User: My target is a KfrB domain-containing protein from Pseudomonadota: MVTQKLRIVVMNGQKIIQALVNNEWETTGTIKKAEEGIKPGIYNIYLAKIPEDKKQYEGKILYVDKENEVFYQQTGKDFIVHRLNMVNGKPVAGNDVVVEYDGEKANIAQNDSLKKKRVLKI

My starting nanobody, numbered sequentially along the chain, is: QVQLVETGGGLVQPGGSLRLSCTASGFISSSQDRTWYRQAPGKQRELVAVINGSGSYTNYTDSVRGRFTISRDNTKNMVYLQMNSLKPEDTAVYYCNVIANRSWGQGTQVTVSS

Co-folded model of the target and the binder:
Amino acid sequence: MVTQKLRIVVMNGQKIIQALVNNEWETTGTIKKAEEGIKPGIYNIYLAKIPEDKKQYEGKILYVDKENEVFYQQTGKDFIVHRLNMVNGKPVAGNDVVVEYDGEKANIAQNDSLKKKRVLKI
Amino acid sequence: QVQLVETGGGLVQPGGSLRLSCTASGFISSSQDRTWYRQAPGKQRELVAVINGSGSYTNYTDSVRGRFTISRDNTKNMVYLQMNSLKPEDTAVYYCNVIANRSWGQGTQVTVSS
């Protein structure tokens, strides 16, 4: 679970990161073009879980937070927050990936499905 | 792995004050959020306070709101927890960490007792 209450709002082709401030959601930065393949919706990434050792996580990268050196991945109905310095590749928002932990390191690989990559381009 | 070092704990009477400090071994950029947690004996570690990189956002668990103040000095890459009006239920080992870091420091013991 992340400590600042953050969410991602994807609407009208835009991706907005919001924080809860005084019981109101406020935009925390520059509005960006939403990556293809990230469906419209509200993603409550403040509910993200820390990954467990010897586990594998499959799903789309939603947001790379360079300031905190983490990225957020959607895995089914859950969210996982990963530290950048544990992962041996470059996470890119919009990509469908598999992250596999082995001790203090994790391997990141693109999902093998070409169908998922073609959907992301639409 | 990033390791955090917590200092400033001690024994105080109810109503007293303490100031905890959080420093990092290795590199932690001043842009990263810092969170204080605490763990009382036999209980799970719980969130106490959070501050973002710039210090523009802070938040607290309800039981400490108005009594504790989290702050940072980015020129020293330090994060502090000012604890006022301490109560016996604040007795715990206090830890600080960054988002999603799985390594914990030794913590600093705070004991509030008459």
């Amino acid at each position: 679970m992340v400590t600042q209450k953050l969410r991602i709002v994807v609407m009208n082709g835009q991706k907005i990161i919001q924080a809860l401030v005084n019981n109101e959601w406020e935009t925390t930065g520059t509005i960006k073009k939403a990556e293809e393949g990230i469906k419209p919706g509200i993603y409550n990434i403040y509910l993200a879980k820390i990954p467990e050792d010897k586990k594998q996580y499959e799903g789309k990268i939603l947001y790379v937070d360079k300031e905190n050196e983490v990225f957020y991945q959607q895995t089914g109905k859950d969210f996982i927050v990963h530290r950048l310095n544990m992962v041996n590749g470059k996470p890119v928002a919009g990509n469908d990936v598999v992250v596999e932990y082995d001790g203090e390191k994790a391997n990141i690989a693109q999902n093998d499905s070409l169908k998922k990559k073609r959907v992301l381009k639409i | 792995q990033v390791q955090l070092v917590e200092t400033g704990g001690g024994l105080v009477q109810p109503g007293g004050s303490l100031r905890l400090s959080c420093t990092a071994s290795g590199f932690i950029s001043s842009s990263q959020d810092r969170t204080w947690y605490r763990q009382a004996p036999g209980k799970q570690r719980e969130l106490v306070a959070v501050i973002n990189g710039s210090g523009s956002y802070t938040n607290y668990t309800d039981s400490v709101r108005g009594r504790f103040t989290i702050s940072r000095d980015n020129t020293k890459n330090m994060v502090y927890l000012q604890m006022n009006s301490l109560k016996p239920e604040d007795t715990a080992v206090y830890y600080c960490n960054v988002i999603a870091n799985r390594s914990w420091g030794q913590g600093t013991q705070v004991t509030v007792s008459s």

How does it sit?

Reply: In CDR1, S31, Q32 and D33 meet target E67, N68 and R83. In CDR3, I99, A100 and R102 reach a patch including target V70, V81 and I50. Framework L47 and CDR2's Y57 lie against the target's N-terminal segment. All structures and outcomes here are model predictions, so experiments could disagree.

User: Should I prioritize the binder mutant S54D+I99P?

Reply: S54 in CDR2 has no lasting contact, while I99 rests against target N68 and V70 and hydrogen-bonds to R83 through its backbone. Deprioritize it: predicted binding falls sharply, with no reliable pose. Proline may disrupt that backbone bond, though the two mutations aren't separated here.

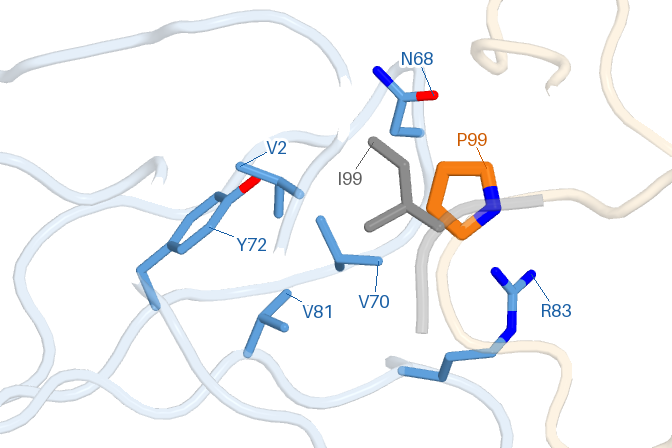
I99P overlaid on the starting pose near target N68, V70 and R83, with the old side chain gray, the new orange and target residues blue. Throughout, dashed lines are the polar contacts of just the one model drawn; the description keeps to bonds found in a majority of the models.

User: What consequence does S31L have?

Reply: S31 touches target E67 and hydrogen-bonds to its backbone. Predicted binding becomes much weaker. No convincing complex emerges, perhaps because this design needs the bond, which leucine's side chain cannot make.

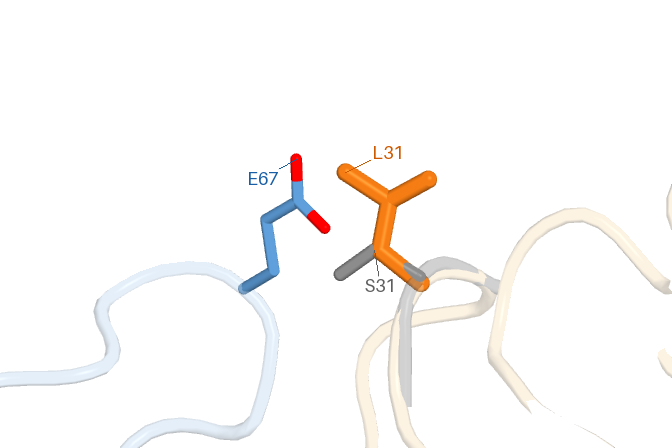
S31L overlaid beside target E67.

User: What's Q32K likely to do?

Reply: Q32 leans on target N68 and hydrogen-bonds to R83. The mutation is expected to diminish binding greatly. Placement becomes uncertain, plausibly because lysine puts a positive charge beside arginine and cannot accept its hydrogen bond.

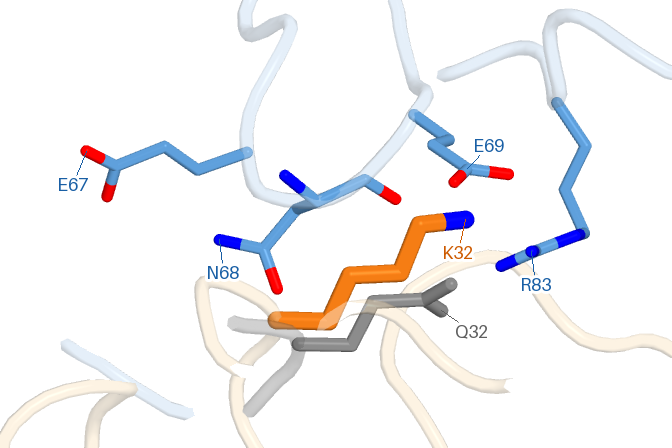
Q32K overlaid near target N68 and R83.

User: Sort Q32A+Y57R: stronger, weaker or no change.

Reply: Q32 engages target N68 and R83, and Y57 lies against target Q4 and V21. Much weaker, by prediction, with no settled pose. Losing either the amide or the aromatic ring could be responsible.

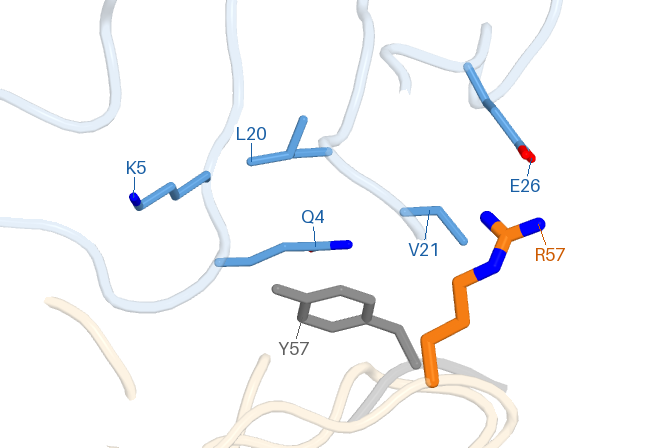
Y57R overlaid near target Q4 and V21.

User: Estimate whether Q32Y improves, impairs or maintains binding.

Reply: This again replaces the glutamine bonded to target R83. It severely impairs modelled binding. The nanobody cannot be placed reliably, and the ring may be too bulky for this spot.

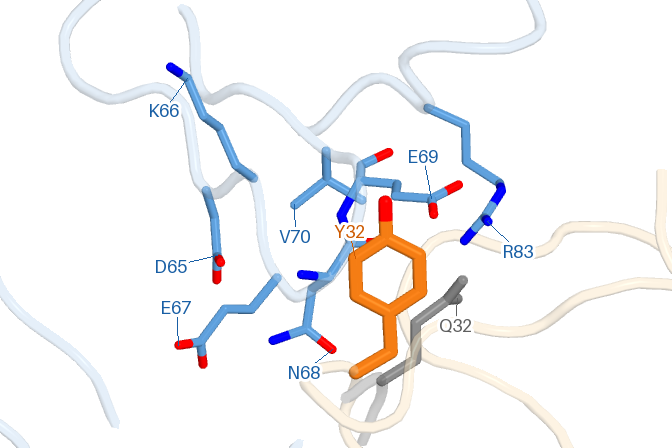
Q32Y overlaid near target N68, E69 and R83.

User: Should I prioritize I28T+S29T?

Reply: In CDR1, I28 has no stable contact, and S29 only grazes target E67 and E69. Yes, predicted binding rises, making this the baseline. Both threonines hydrogen-bond to target E69 through backbone and side chain, and T29 also bonds to the target's E67 backbone. This network probably anchors the loop. Elsewhere, binder S31 shifts its bond to target E67's side chain, and binder N59 gains one to target V2's backbone.

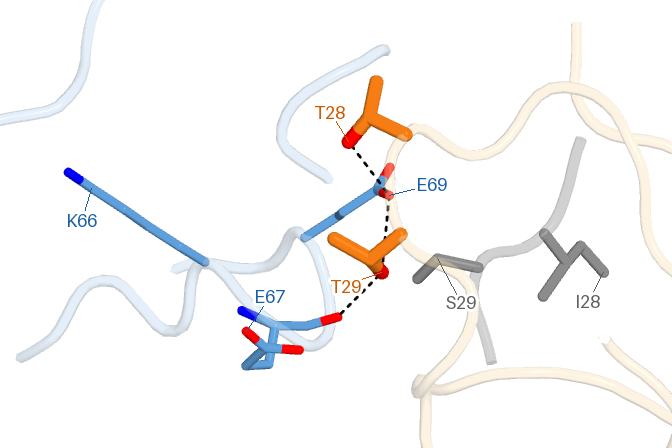
I28T+S29T beside target K66, E67 and E69.

User: What consequence does T29D+N101E have?

Reply: T29 bonds to target E67 and E69, and N101 in CDR3 touches target R83. Computed binding becomes far weaker, without a dependable pose. Aspartate may be repelled by the glutamates, though N101E could contribute.

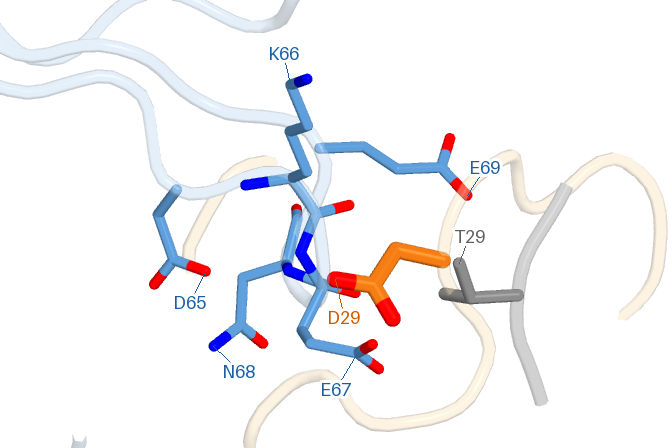
T29D overlaid near target E67 and E69.

User: What's Y57I+N101F likely to do?

Reply: Y57 now bonds to the target's V2 backbone and touches its Q4, while N101 meets target R83. Expect greatly diminished binding. No clear arrangement emerges, and either swap of a polar group for a hydrophobic one might explain it.

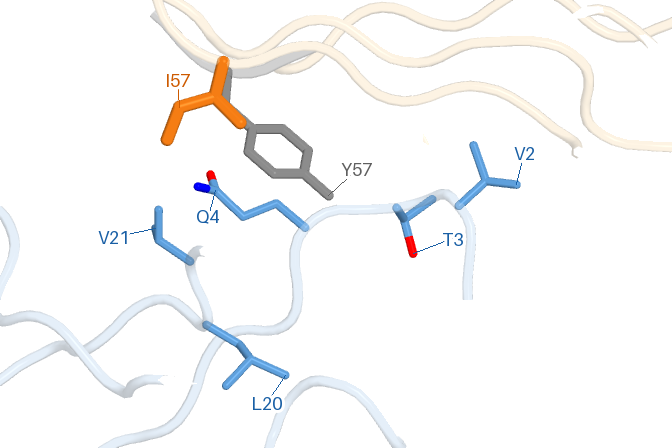
Y57I overlaid near target V2 and Q4.

User: Which bin suits S31L+S103K: stronger, weaker or unchanged?

Reply: S31 bonds to target E67, and S103 in CDR3 hardly reaches target E104. Stronger, by prediction, so both mutations join the baseline. K103 forms a salt bridge with target E104, while L31 only brushes target E67 and N68. The bridge may drive the gain, and the added CDR1 bonds may make leucine tolerable now, but neither effect is isolated.

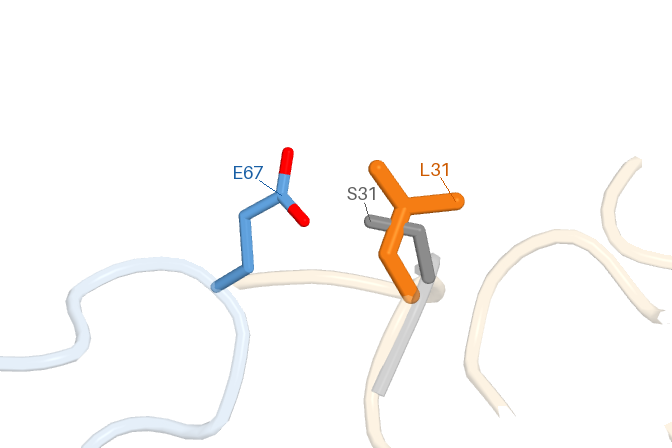
S31L beside target E67.

User: Estimate the effect of T29K.

Reply: T29 bonds to target E69 and the backbone of E67. Lysine badly impairs predicted binding and leaves the pose unresolved. Despite the acidic neighbors, a small hydroxyl side chain seems to fit better than a long positive one.

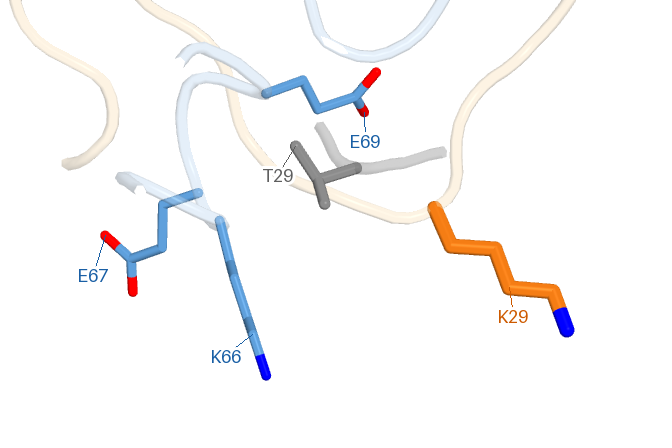
T29K overlaid near target E67 and E69.

User: Should I prioritize S54D alone?

Reply: S54 has no regular target partner. There's no particular reason to: predicted binding is about the same, and the baseline stays. Aspartate finds no partner either, which points to proline as the problem in S54D+I99P, albeit on a different background.

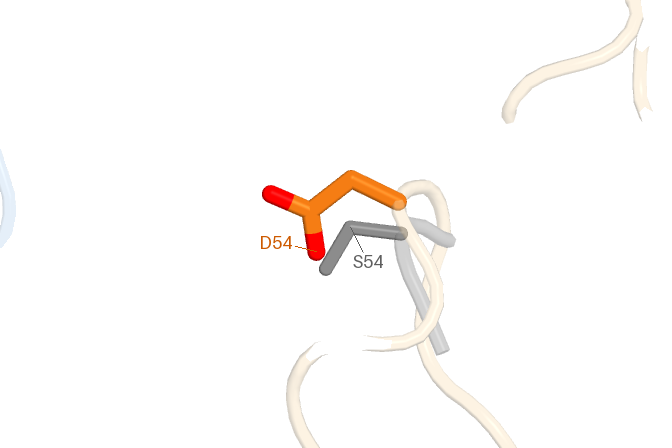
S54D, with no target residue close enough to draw.

User: What consequence does T28R+R102N have?

Reply: T28 bonds to target E69, while R102 lies against target I50 and M86 and bonds to the G103 backbone. Modelled binding becomes much weaker, with no trustworthy placement. Arginine might crowd CDR1, or asparagine might be too short to preserve the CDR3 contacts.

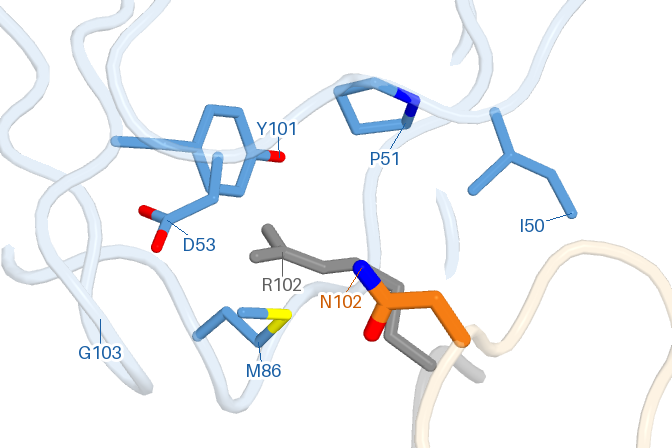
R102N overlaid near target I50, M86 and G103.

User: What's L31T+A100E likely to do?

Reply: L31 skims target E67 and N68, and A100 sits against target V81. The pair is predicted to diminish binding sharply. The pose is uncertain, possibly because glutamate forces charge against a hydrophobic surface, though L31T may share the blame.

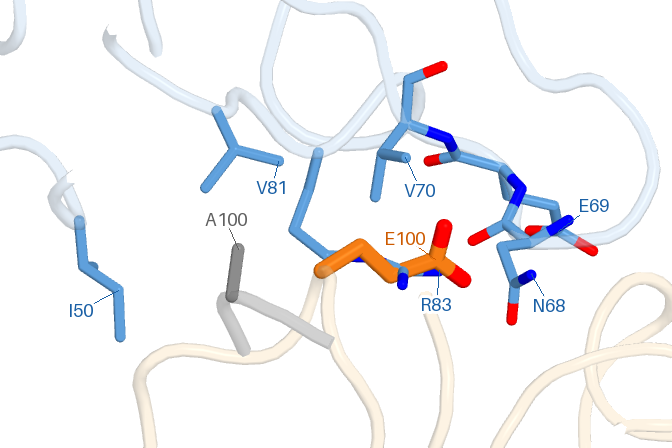
A100E overlaid near target V81 and R83.

User: Sort T29S: stronger, weaker or no change.

Reply: T29 hydrogen-bonds to target E67 and E69. Stronger in the prediction, so this return to the original serine enters the baseline. S29 keeps both bonds and nestles against both glutamates, although binder T28 loses its side-chain bond to target E69. Dropping the methyl may allow a closer fit.

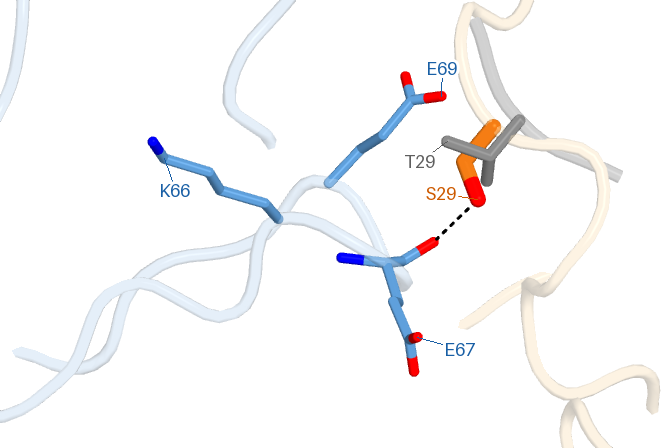
T29S beside target K66, E67 and E69.

User: Estimate whether Y57H improves, impairs or maintains binding.

Reply: Y57 bonds to the target's V2 backbone and rests on its T3 and Q4. Histidine impairs predicted binding. It touches target V21 instead, and binder V50 and N59 lose contacts with target V2 while binder T61 gains one. The shorter ring probably cannot reach the backbone.

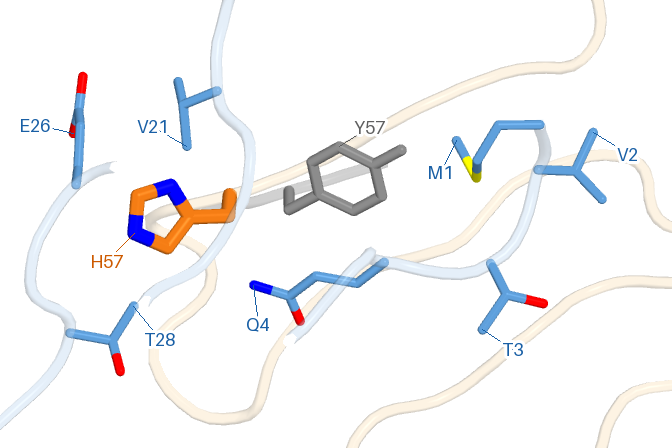
Y57H near target V2, Q4 and V21.

User: Should I prioritize Y57S?

Reply: This removes the same ring from target V2, T3 and Q4. No, computed binding falls. Serine only grazes target L20, and binder N59 again loses its bond to target V2, suggesting that tyrosine helps hold this segment in place.

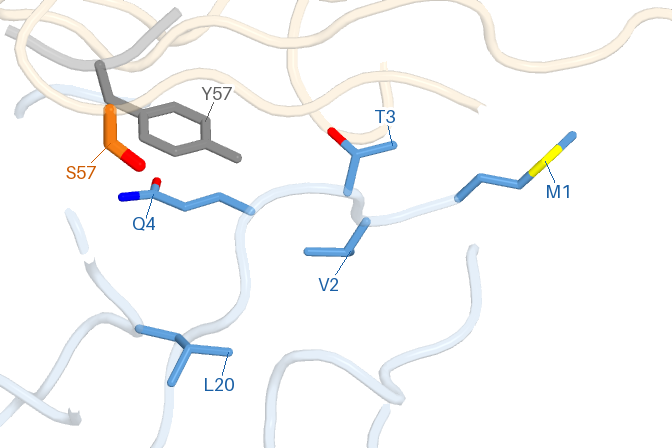
Y57S near target V2, Q4 and L20.

User: What consequence does A100D have?

Reply: A100 now fits against target V81 and R83. Predicted binding becomes far weaker, with no credible pose. The site seems too tight or too nonpolar for a carboxylate, even with arginine nearby.

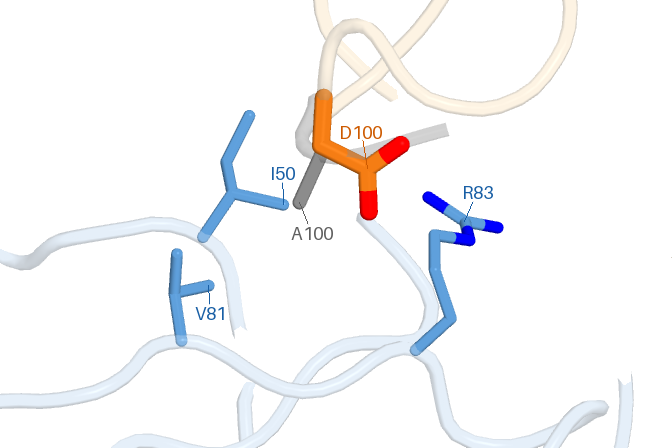
A100D overlaid near target I50, V81 and R83.

User: What's Y57F+V98I likely to do?

Reply: Y57 holds target V2, T3 and Q4, while V98 in CDR3 scarcely meets target R83. Expect a large drop in binding. F57 still touches target T3 and Q4 but lacks the V2 bond, and I98 presses against target R83. In CDR1, T28 regains a bond to target E69 as S29 loses its packing there. The missing hydroxyl is a plausible cause, but so is the added bulk of I98.

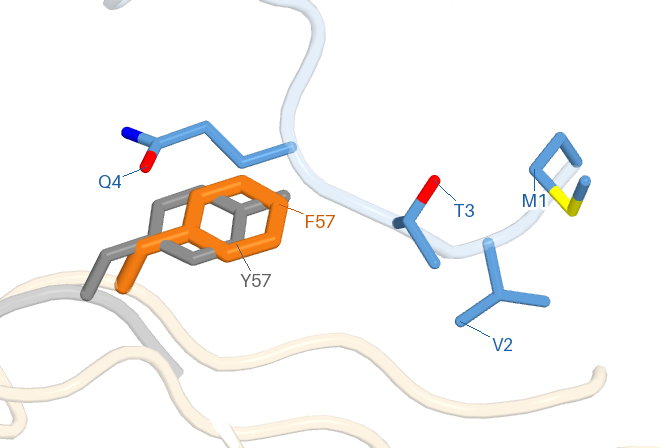
Y57F beside target V2, T3 and Q4.

User: Sort I99F+A100F: stronger, weaker or no change.

Reply: I99 contacts target N68, V70 and R83, and A100 contacts target V81 and R83. Much weaker, as modelled, with no well-defined complex. Two aromatic rings probably overfill this patch.

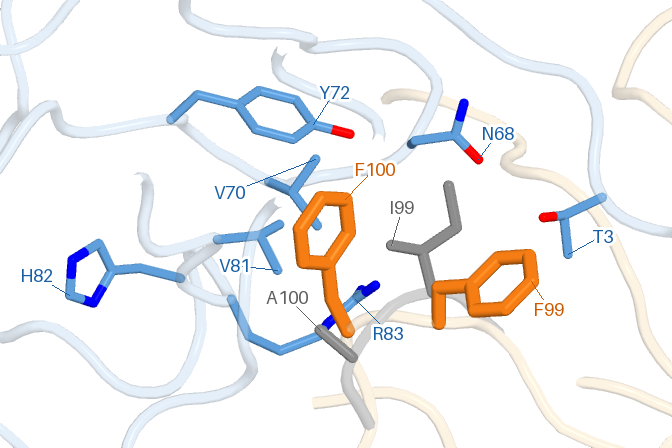
I99F+A100F overlaid near target V70, V81 and R83.

User: Which design comes out best?

Reply: The baseline carrying I28T+S31L+S103K has a confidently modelled interface and is predicted to bind far better than the start: QVQLVETGGGLVQPGGSLRLSCTASGFTSSLQDRTWYRQAPGKQRELVAVINGSGSYTNYTDSVRGRFTISRDNTKNMVYLQMNSLKPEDTAVYYCNVIANRKWGQGTQVTVSS

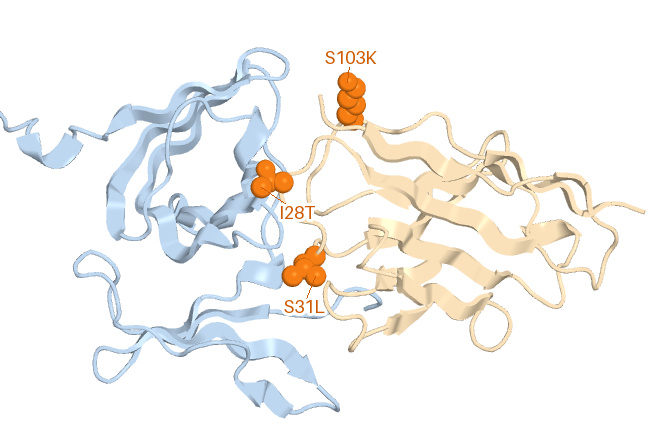
The final complex, with the target pale blue, the binder pale orange and side chains that differ from the start as orange spheres.

User: What does this target want from a binder?

Reply: The predictions favor small hydroxyl residues in CDR1, T28 and S29, with their backbones bonded to target E69. Beside them, Q32 bonds to target E69 and R83, and D33, never varied, holds target N68. Leucine at binder position 31 appears to depend on context.

In CDR3, they favor aliphatic I99 and tiny A100 against target V70, V81 and R83, and long R102 against target I50 and M86. A lysine at binder position 103 may help by reaching target E104. At the target's N-terminus, they favor binder Y57, with both ring and hydroxyl, supported by binder L47, V50 and N59.

On the binder, they argue against charge at 29, acids at 100, replacing Q32 or Y57, and probably proline at 99 or large rings at 99 and 100. An opposite charge nearby on the target does not by itself make a charged mutation favorable.